User: What is the target, and where does the binder sit?

Model: It is a Roadblock/LAMTOR2 domain-containing protein from Euryarchaeota. The site combines an exposed strand edge with a neighbouring helix and the loop between them. All structures and binding effects here are computed from models, not measured.

User: The target sequence is: MIERLVADMKKIEGIAHVGIIEGSNPIISDMPPEESKVLSKTVTEIYKVSEETAKSTGMGNLEQILISGFEGKMIIAKSGDFLVGVITETKVNLGLIRLKLRSILRELKGEKK

The starting 70-residue minibinder is: MKKYKFTVEFFYSDPPEDGDPDEAARRLIIAAKDAIERAQKLKKKTKDDEVADIYEGAINAYEEEIKEVQ

This is the structural model for those sequences.
Amino acid sequence: MIERLVADMKKIEGIAHVGIIEGSNPIISDMPPEESKVLSKTVTEIYKVSEETAKSTGMGNLEQILISGFEGKMIIAKSGDFLVGVITETKVNLGLIRLKLRSILRELKGEKK
Amino acid sequence: MKKYKFTVEFFYSDPPEDGDPDEAARRLIIAAKDAIERAQKLKKKTKDDEVADIYEGAINAYEEEIKEVQ
Repeated sequence: MIERLVADMKKIEGIAHVGIIEGSNPIISDMPPEESKVLSKTVTEIYKVSEETAKSTGMGNLEQILISGFEGKMIIAKSGDFLVGVITETKVNLGLIRLKLRSILRELKGEKK
Repeated sequence: MKKYKFTVEFFYSDPPEDGDPDEAARRLIIAAKDAIERAQKLKKKTKDDEVADIYEGAINAYEEEIKEVQ
């Protein structure tokens, strides 16, 4: 089920990678293992720190991080103990990506029984 | 902001409307300074230039949040 949703995300024009992280470790990834592991730890640390900041300040809950570079973007969102990461080219339909990301996040929430 | 540095943006749910703004500002400054320290340590440990640039982007975002409440 989740693998199908990830595959559907990858069909969107401009998607480079889709990955799922649990406990700082990549559990679904289409990147080389060493690269995936480093990026997964980096993203997890930033998300954790930012999430704690949001709780401390009353700004609400952190729902998404967007990292924009010269050559592409990375969108990170959380569902329970999972982080979902999407790496894209610069010119992409973020609205469509976020819509499909919501489906993946919902599925991960349902699998955590 | 540098031409080929990463920009980091955080998206939050709606904040509670009944919070004490002075207390929230104090907590933000403390938490963001801690976040900067953690990100600086992680940046120093990595040999990957792209990862280091991501941490720098996050540091800049935390610094901007501090400026907004002062």

What does Phe11Val + Pro16Arg + Leu42Asp do to this binder?

Model: Predicted binding is reduced, and no reliable pose emerges. In the parent sequence, the best design so far, strand residue Phe11 lies against target Gln64 and Leu66, loop residue Pro16 against target Gly58, and first-helix Leu42 against target Glu45. A smaller side chain at 11 and an acid facing a glutamate are both plausible costs.

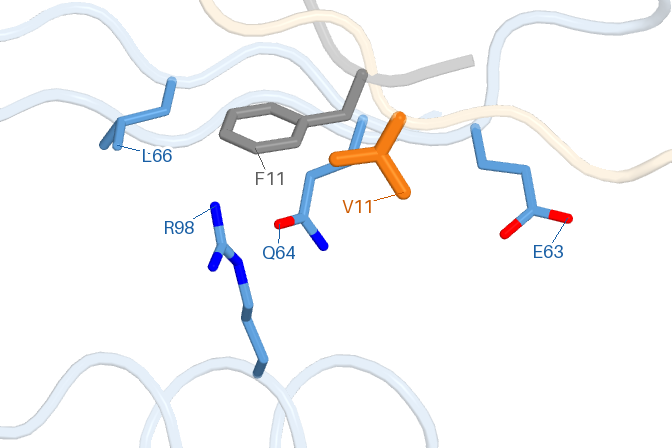
Phe11Val near target Glu63, Gln64, Leu66 and Arg98, with the old side chain gray, the new one orange and target residues blue. Dashes in these pictures mark polar contacts in a single prediction; a bond that most other predictions lack is treated as absent in the text.

User: What about Val51Ala, in the second helix?

Model: Predicted binding is greatly improved, making this the parent sequence. Alanine keeps valine's contact with target Thr42, while binder Asp48 now reaches target Val38 and binder Ile54 reaches target Thr42. The smaller side chain probably lets the helices settle closer together.

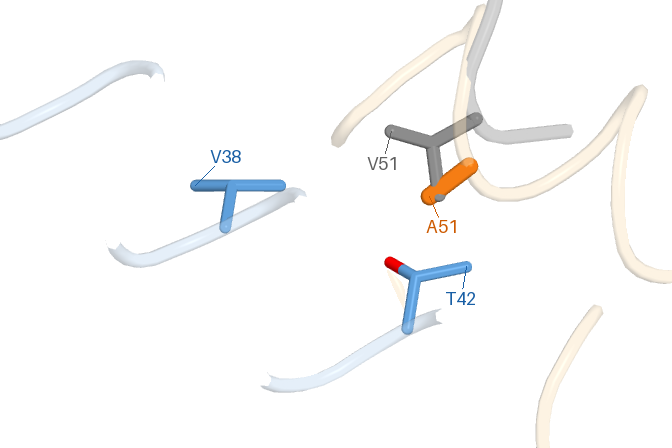
Val51Ala beside target Val38 and Thr42.

User: And Ser13Thr + Pro16Asn + Ala39Leu?

Model: This round is predicted to improve binding, and all three are carried forward. Thr13 keeps the backbone pairing with target Asn61 but loses serine's extra hydrogen bond. Asn16 has the backbone NH that proline lacks, and forms a backbone hydrogen bond with target Gly58. Where Ala39 had no steady contact, leucine reaches the target's hydrophobic Ile46 and Val49. These gains may outweigh a few contacts lost elsewhere, though no substitution is isolated.

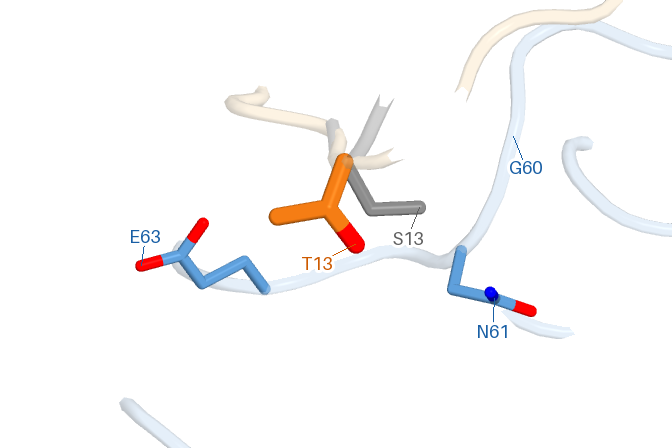
Ser13Thr with target Gly60, Asn61 and Glu63.

User: How does Glu17Leu fare?

Model: It is predicted to impair binding severely. This loop glutamate has no steady target contact, and leucine only grazes target Gly58 and Met59. Contacts shift elsewhere, with binder Phe6, Phe11 and Tyr12 each losing one, but that does not clearly explain so large an effect.

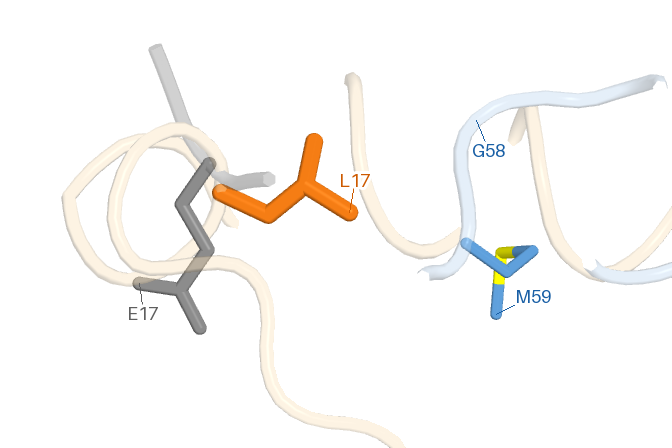
Glu17Leu near target Gly58 and Met59.

User: What happens with Phe11Asp + Tyr12Ile + Ile54Leu?

Model: Predicted binding is sharply reduced. Asp11 loses the backbone hydrogen bonds to target Glu63 and Gln64. Tyr12 spans target Ala54, Met59, Asn61 and Leu62, whereas isoleucine reaches only Met59. In the second helix, Leu54 keeps target Thr42 but loses Ile67. Binder Thr13 and Asn16 also lose their backbone bonds, suggesting that this end of the strand loosens.

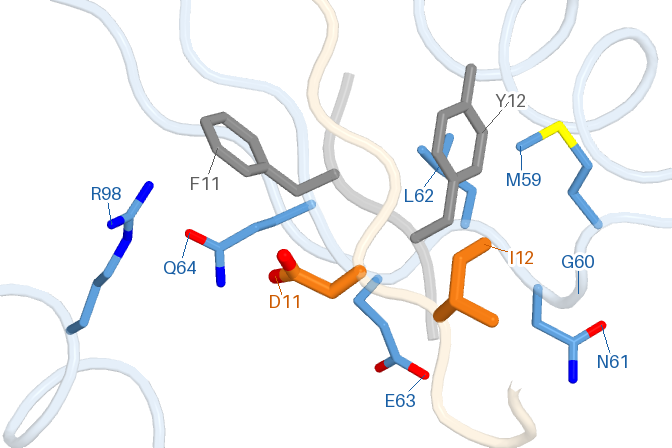
Phe11Asp and Tyr12Ile beside target Met59 through Gln64 and Arg98.

User: And Tyr12Ile + Leu28Ile + Leu42Phe?

Model: Predicted binding is again much reduced. In the first helix, Ile28 firms up a marginal contact with target Met59, and Phe42 meets target Glu45 as leucine does. Ile12, however, retains only target Met59, and the backbone bonds of binder Thr13 and Asn16 disappear again. That repetition makes position 12 a suspect.

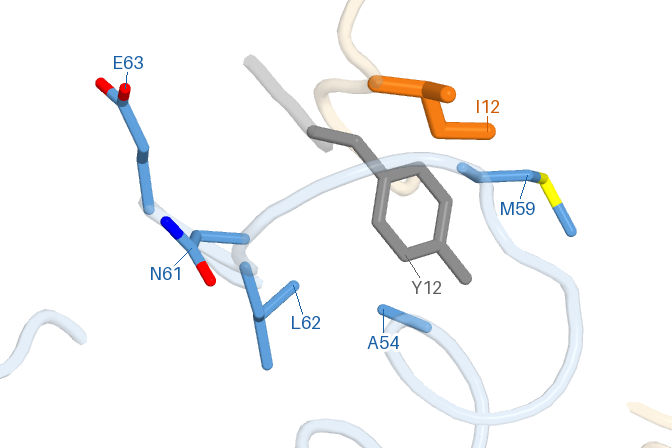
Tyr12Ile with target Ala54, Met59, Asn61, Leu62 and Glu63.

User: What does Phe11Asp do alone?

Model: It is predicted to impair binding strongly. The backbone bonds to target Glu63 and Gln64 go, along with packing on Gln64 and Leu66, and binder Asn16 leaves target Gly58. Aspartate touches only target Glu63. It favors strands poorly and here meets a like charge, either of which could disrupt the pairing.

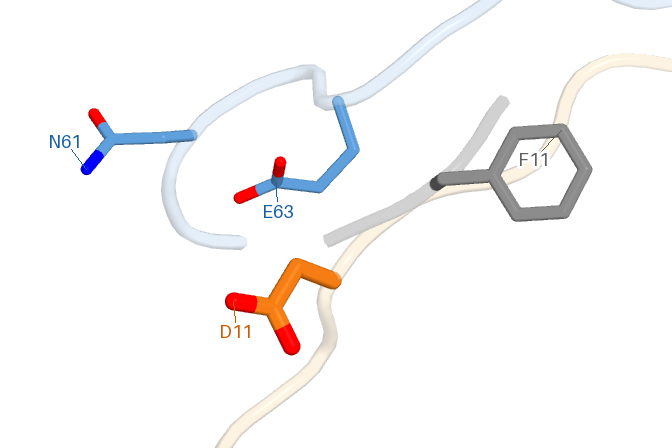
Phe11Asp near target Asn61 and Glu63, with the old binder laid onto the new pose.

User: How about Glu9Gly + Tyr12Ile + Leu28Tyr?

Model: Predicted binding is heavily reduced. Gly9 gives up glutamate's backbone bond and packing with target Leu66, and binder Val8 and Phe10 lose contacts with the target strand. Ile12 again reaches only target Met59, while Tyr28 gains target Thr53 and Thr57. Glycine's flexibility may destabilize the strand, adding to the losses at 12.

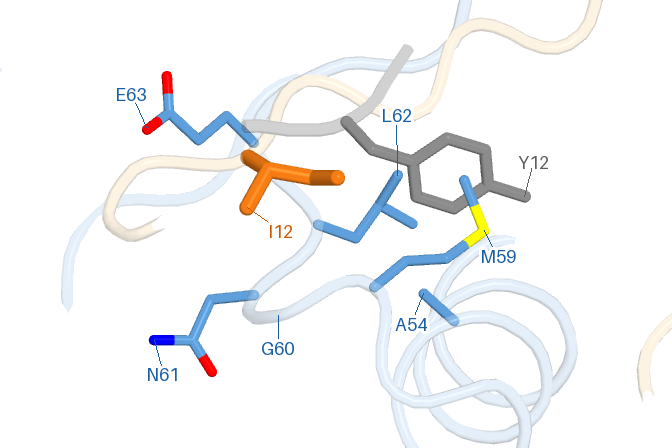
Tyr12Ile with target Ala54 and Met59 through Glu63.

User: And Phe11Trp + Arg27Glu + Tyr62Leu?

Model: These are predicted to impair binding greatly, leaving no dependable pose. The parent sequence's Arg27 only brushes target Ser56 and Thr57, but its Phe11 pairs with the target strand, and second-helix Tyr62 touches target Ser50 and Thr53, hydrogen bonding to the serine. Extra bulk at 11 or the missing ring at 62 could matter, but the cause is unresolved.

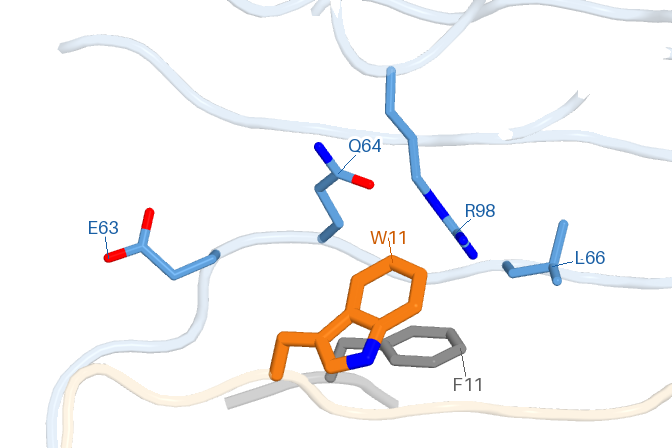
Phe11Trp near target Glu63, Gln64, Leu66 and Arg98.

User: What comes of Phe6Trp + Phe11Tyr + Tyr12Val?

Model: Predicted binding is reduced. Loop residue Trp6 trades target Ile67 for Ser68 and Phe70, keeping Gly69. Tyr11 preserves the backbone pairing and hydrogen bonds to target Arg98, but loses Leu66. Val12 stays along the target's loop and strand without reaching Ala54, and binder Asn16 leaves target Gly58. The new contacts apparently do not make up for those lost.

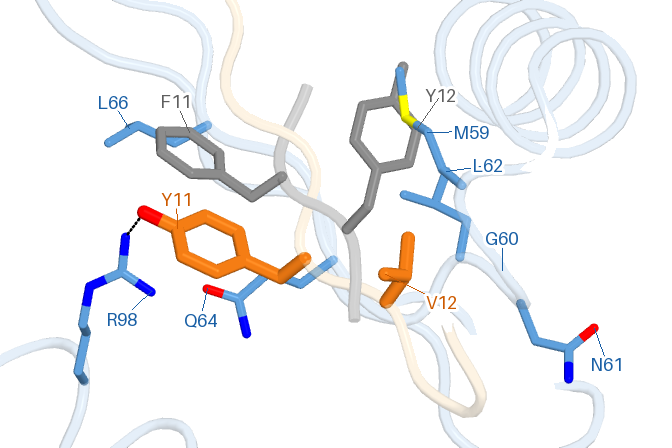
Phe11Tyr and Tyr12Val with target Met59 through Leu62, Gln64, Leu66 and Arg98.

User: What about Phe11Met by itself?

Model: It is predicted to impair binding substantially. Methionine keeps both backbone bonds and the packing on target Gln64, losing only Leu66. Hydrophobicity alone therefore seems insufficient here, and phenylalanine's flat, rigid ring may fit better than a flexible chain.

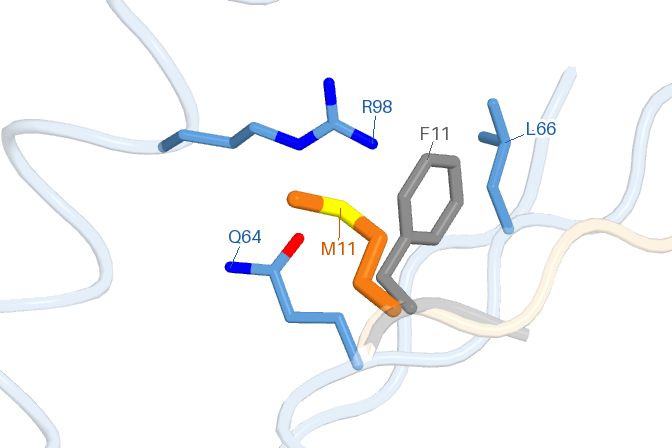
Phe11Met beside target Gln64, Leu66 and Arg98.

User: And Phe6Met + Tyr55Phe + Ala58Ile?

Model: Predicted binding is markedly reduced. Met6 only skims the target strand, where phenylalanine rests on target Ile67 and Gly69. In the second helix, Phe55 keeps tyrosine's contacts, and Ile58 adds target Ile67 to Ile46. Yet binder Leu39 loses target Ile46 and binder Tyr62 loses packing on target Ser50, so the added bulk may crowd the interface.

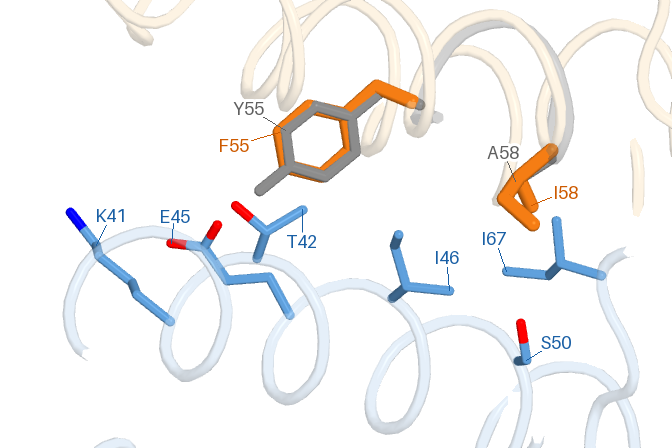
Tyr55Phe and Ala58Ile with target Lys41, Thr42, Glu45, Ile46, Ser50 and Ile67.

User: What is the effect of Tyr12Lys + Thr13Gly + Pro15Phe?

Model: Predicted binding is drastically reduced, and the pose shifts. Lys12 and Gly13 hold no steady target contact, forfeiting tyrosine's broad packing and the backbone bond to target Asn61. Phe15 rests on target Met59, which proline only grazes. Binder Lys5 replaces Thr7 in pairing with target Ser68, suggesting that the strand slips out of register.

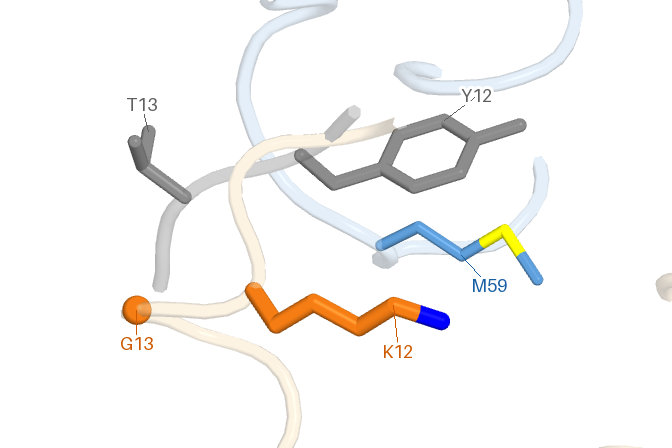
Tyr12Lys and Thr13Gly near target Met59, with the old binder laid onto the new pose.

User: And Phe6Asn + Phe11Leu + Tyr55Ile?

Model: Together they are predicted to impair binding considerably. Asn6 loses target Gly69, Leu11 keeps its backbone pairing but loses target Leu66, and Ile55 loses target Glu45. Three aromatic rings give way to smaller side chains, which plausibly thins the packing, though their shares cannot be separated.

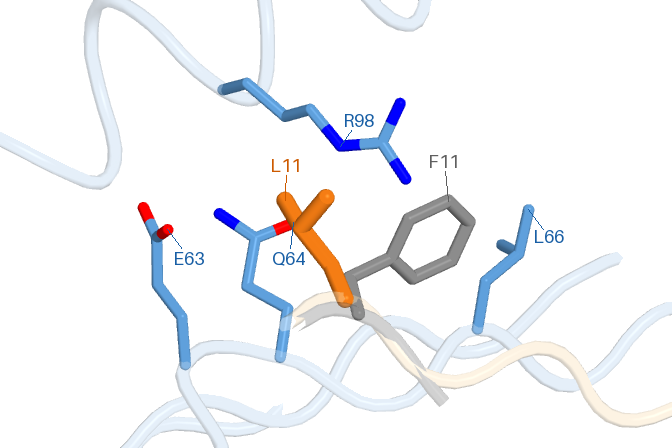
Phe11Leu with target Glu63, Gln64, Leu66 and Arg98.

User: How does Ala35Arg + Leu39Val + Leu42Ala turn out?

Model: Predicted binding is far reduced, and the models give no trustworthy pose. All three face the target helix from the binder's first helix. Arginine may not fit where Ala35 lies near target Val49 and Thr53. The two shorter side chains may fall short of target Ile46, Val49 and Glu45.

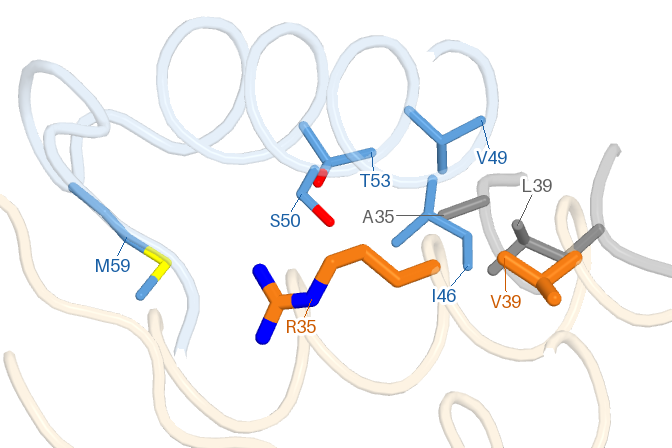
Ala35Arg and Leu39Val near target Ile46, Val49, Ser50, Thr53 and Met59.

User: What about Ala31Gly + Ala32Ser + Tyr62Phe?

Model: Predicted binding is improved, and this becomes the parent sequence. Gly31, like the alanine it replaces, only brushes the target helix, and Ser32 gains faint contacts with target Thr53 and Met59. Phe62 keeps its packing on target Ser50 and Thr53 without the hydrogen bond. Binder Ala35 now rests on target Thr53, while binder Phe11 loses target Leu66, so that contact is evidently not essential. A closer helix fit is plausible, but no single substitution can be credited.

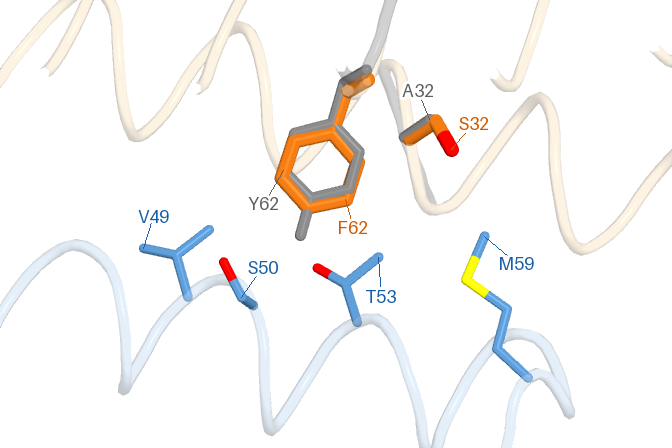
Tyr62Phe and Ala32Ser with target Val49, Ser50, Thr53 and Met59.

User: Which design is best overall?

Model: The one carrying Ser13Thr + Pro16Asn + Ala31Gly + Ala32Ser + Ala39Leu + Val51Ala + Tyr62Phe. Its predicted binding is greatly improved over the start, and its interface is confidently modelled.

Its sequence is: MKKYKFTVEFFYTDPNEDGDPDEAARRLIIGSKDAIERLQKLKKKTKDDEAADIYEGAINAFEEEIKEVQ

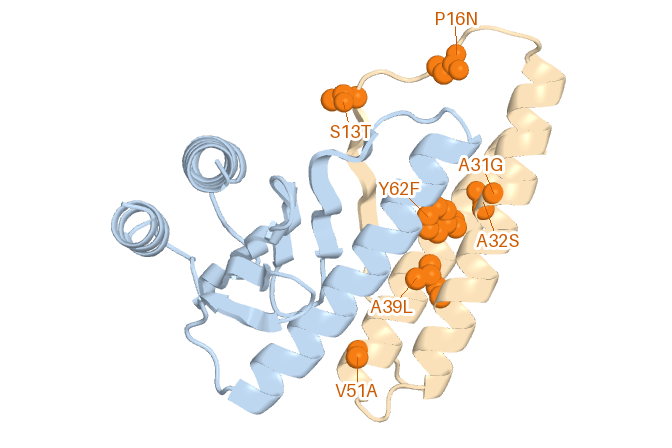
The final complex, with the target pale blue, the binder pale orange and side chains that differ from the start as orange spheres.

User: So what does this target want from a binder?

Model: The predictions favor a strand whose positions 7, 9, 11 and 13 pair through the backbone with the target stretch from Asn61 to Ser68, with Asn16 bonding to target Gly58. They favor aromatics at binder positions 6, 10, 11 and 12. The evidence is firmest for Phe11, where two lone replacements each greatly reduce predicted binding. Tyr12, which bridges the target's helix, loop and strand, is only ever changed alongside other residues, and Phe10 is untested.

Against the target helix, the clearest preference is for a small residue at binder position 51, facing target Thr42. The best design also places binder Leu39, Tyr55 and Ala58 around target Ile46, Phe62 on target Ser50 and Thr53, and Arg38 in a salt bridge with target Glu52.

The predictions disfavor aspartate or methionine at binder position 11 and leucine at 17. More tentatively, they argue against glycine in the pairing strand, losing the rings at 6 and 12, and bulky side chains at 35 and 58.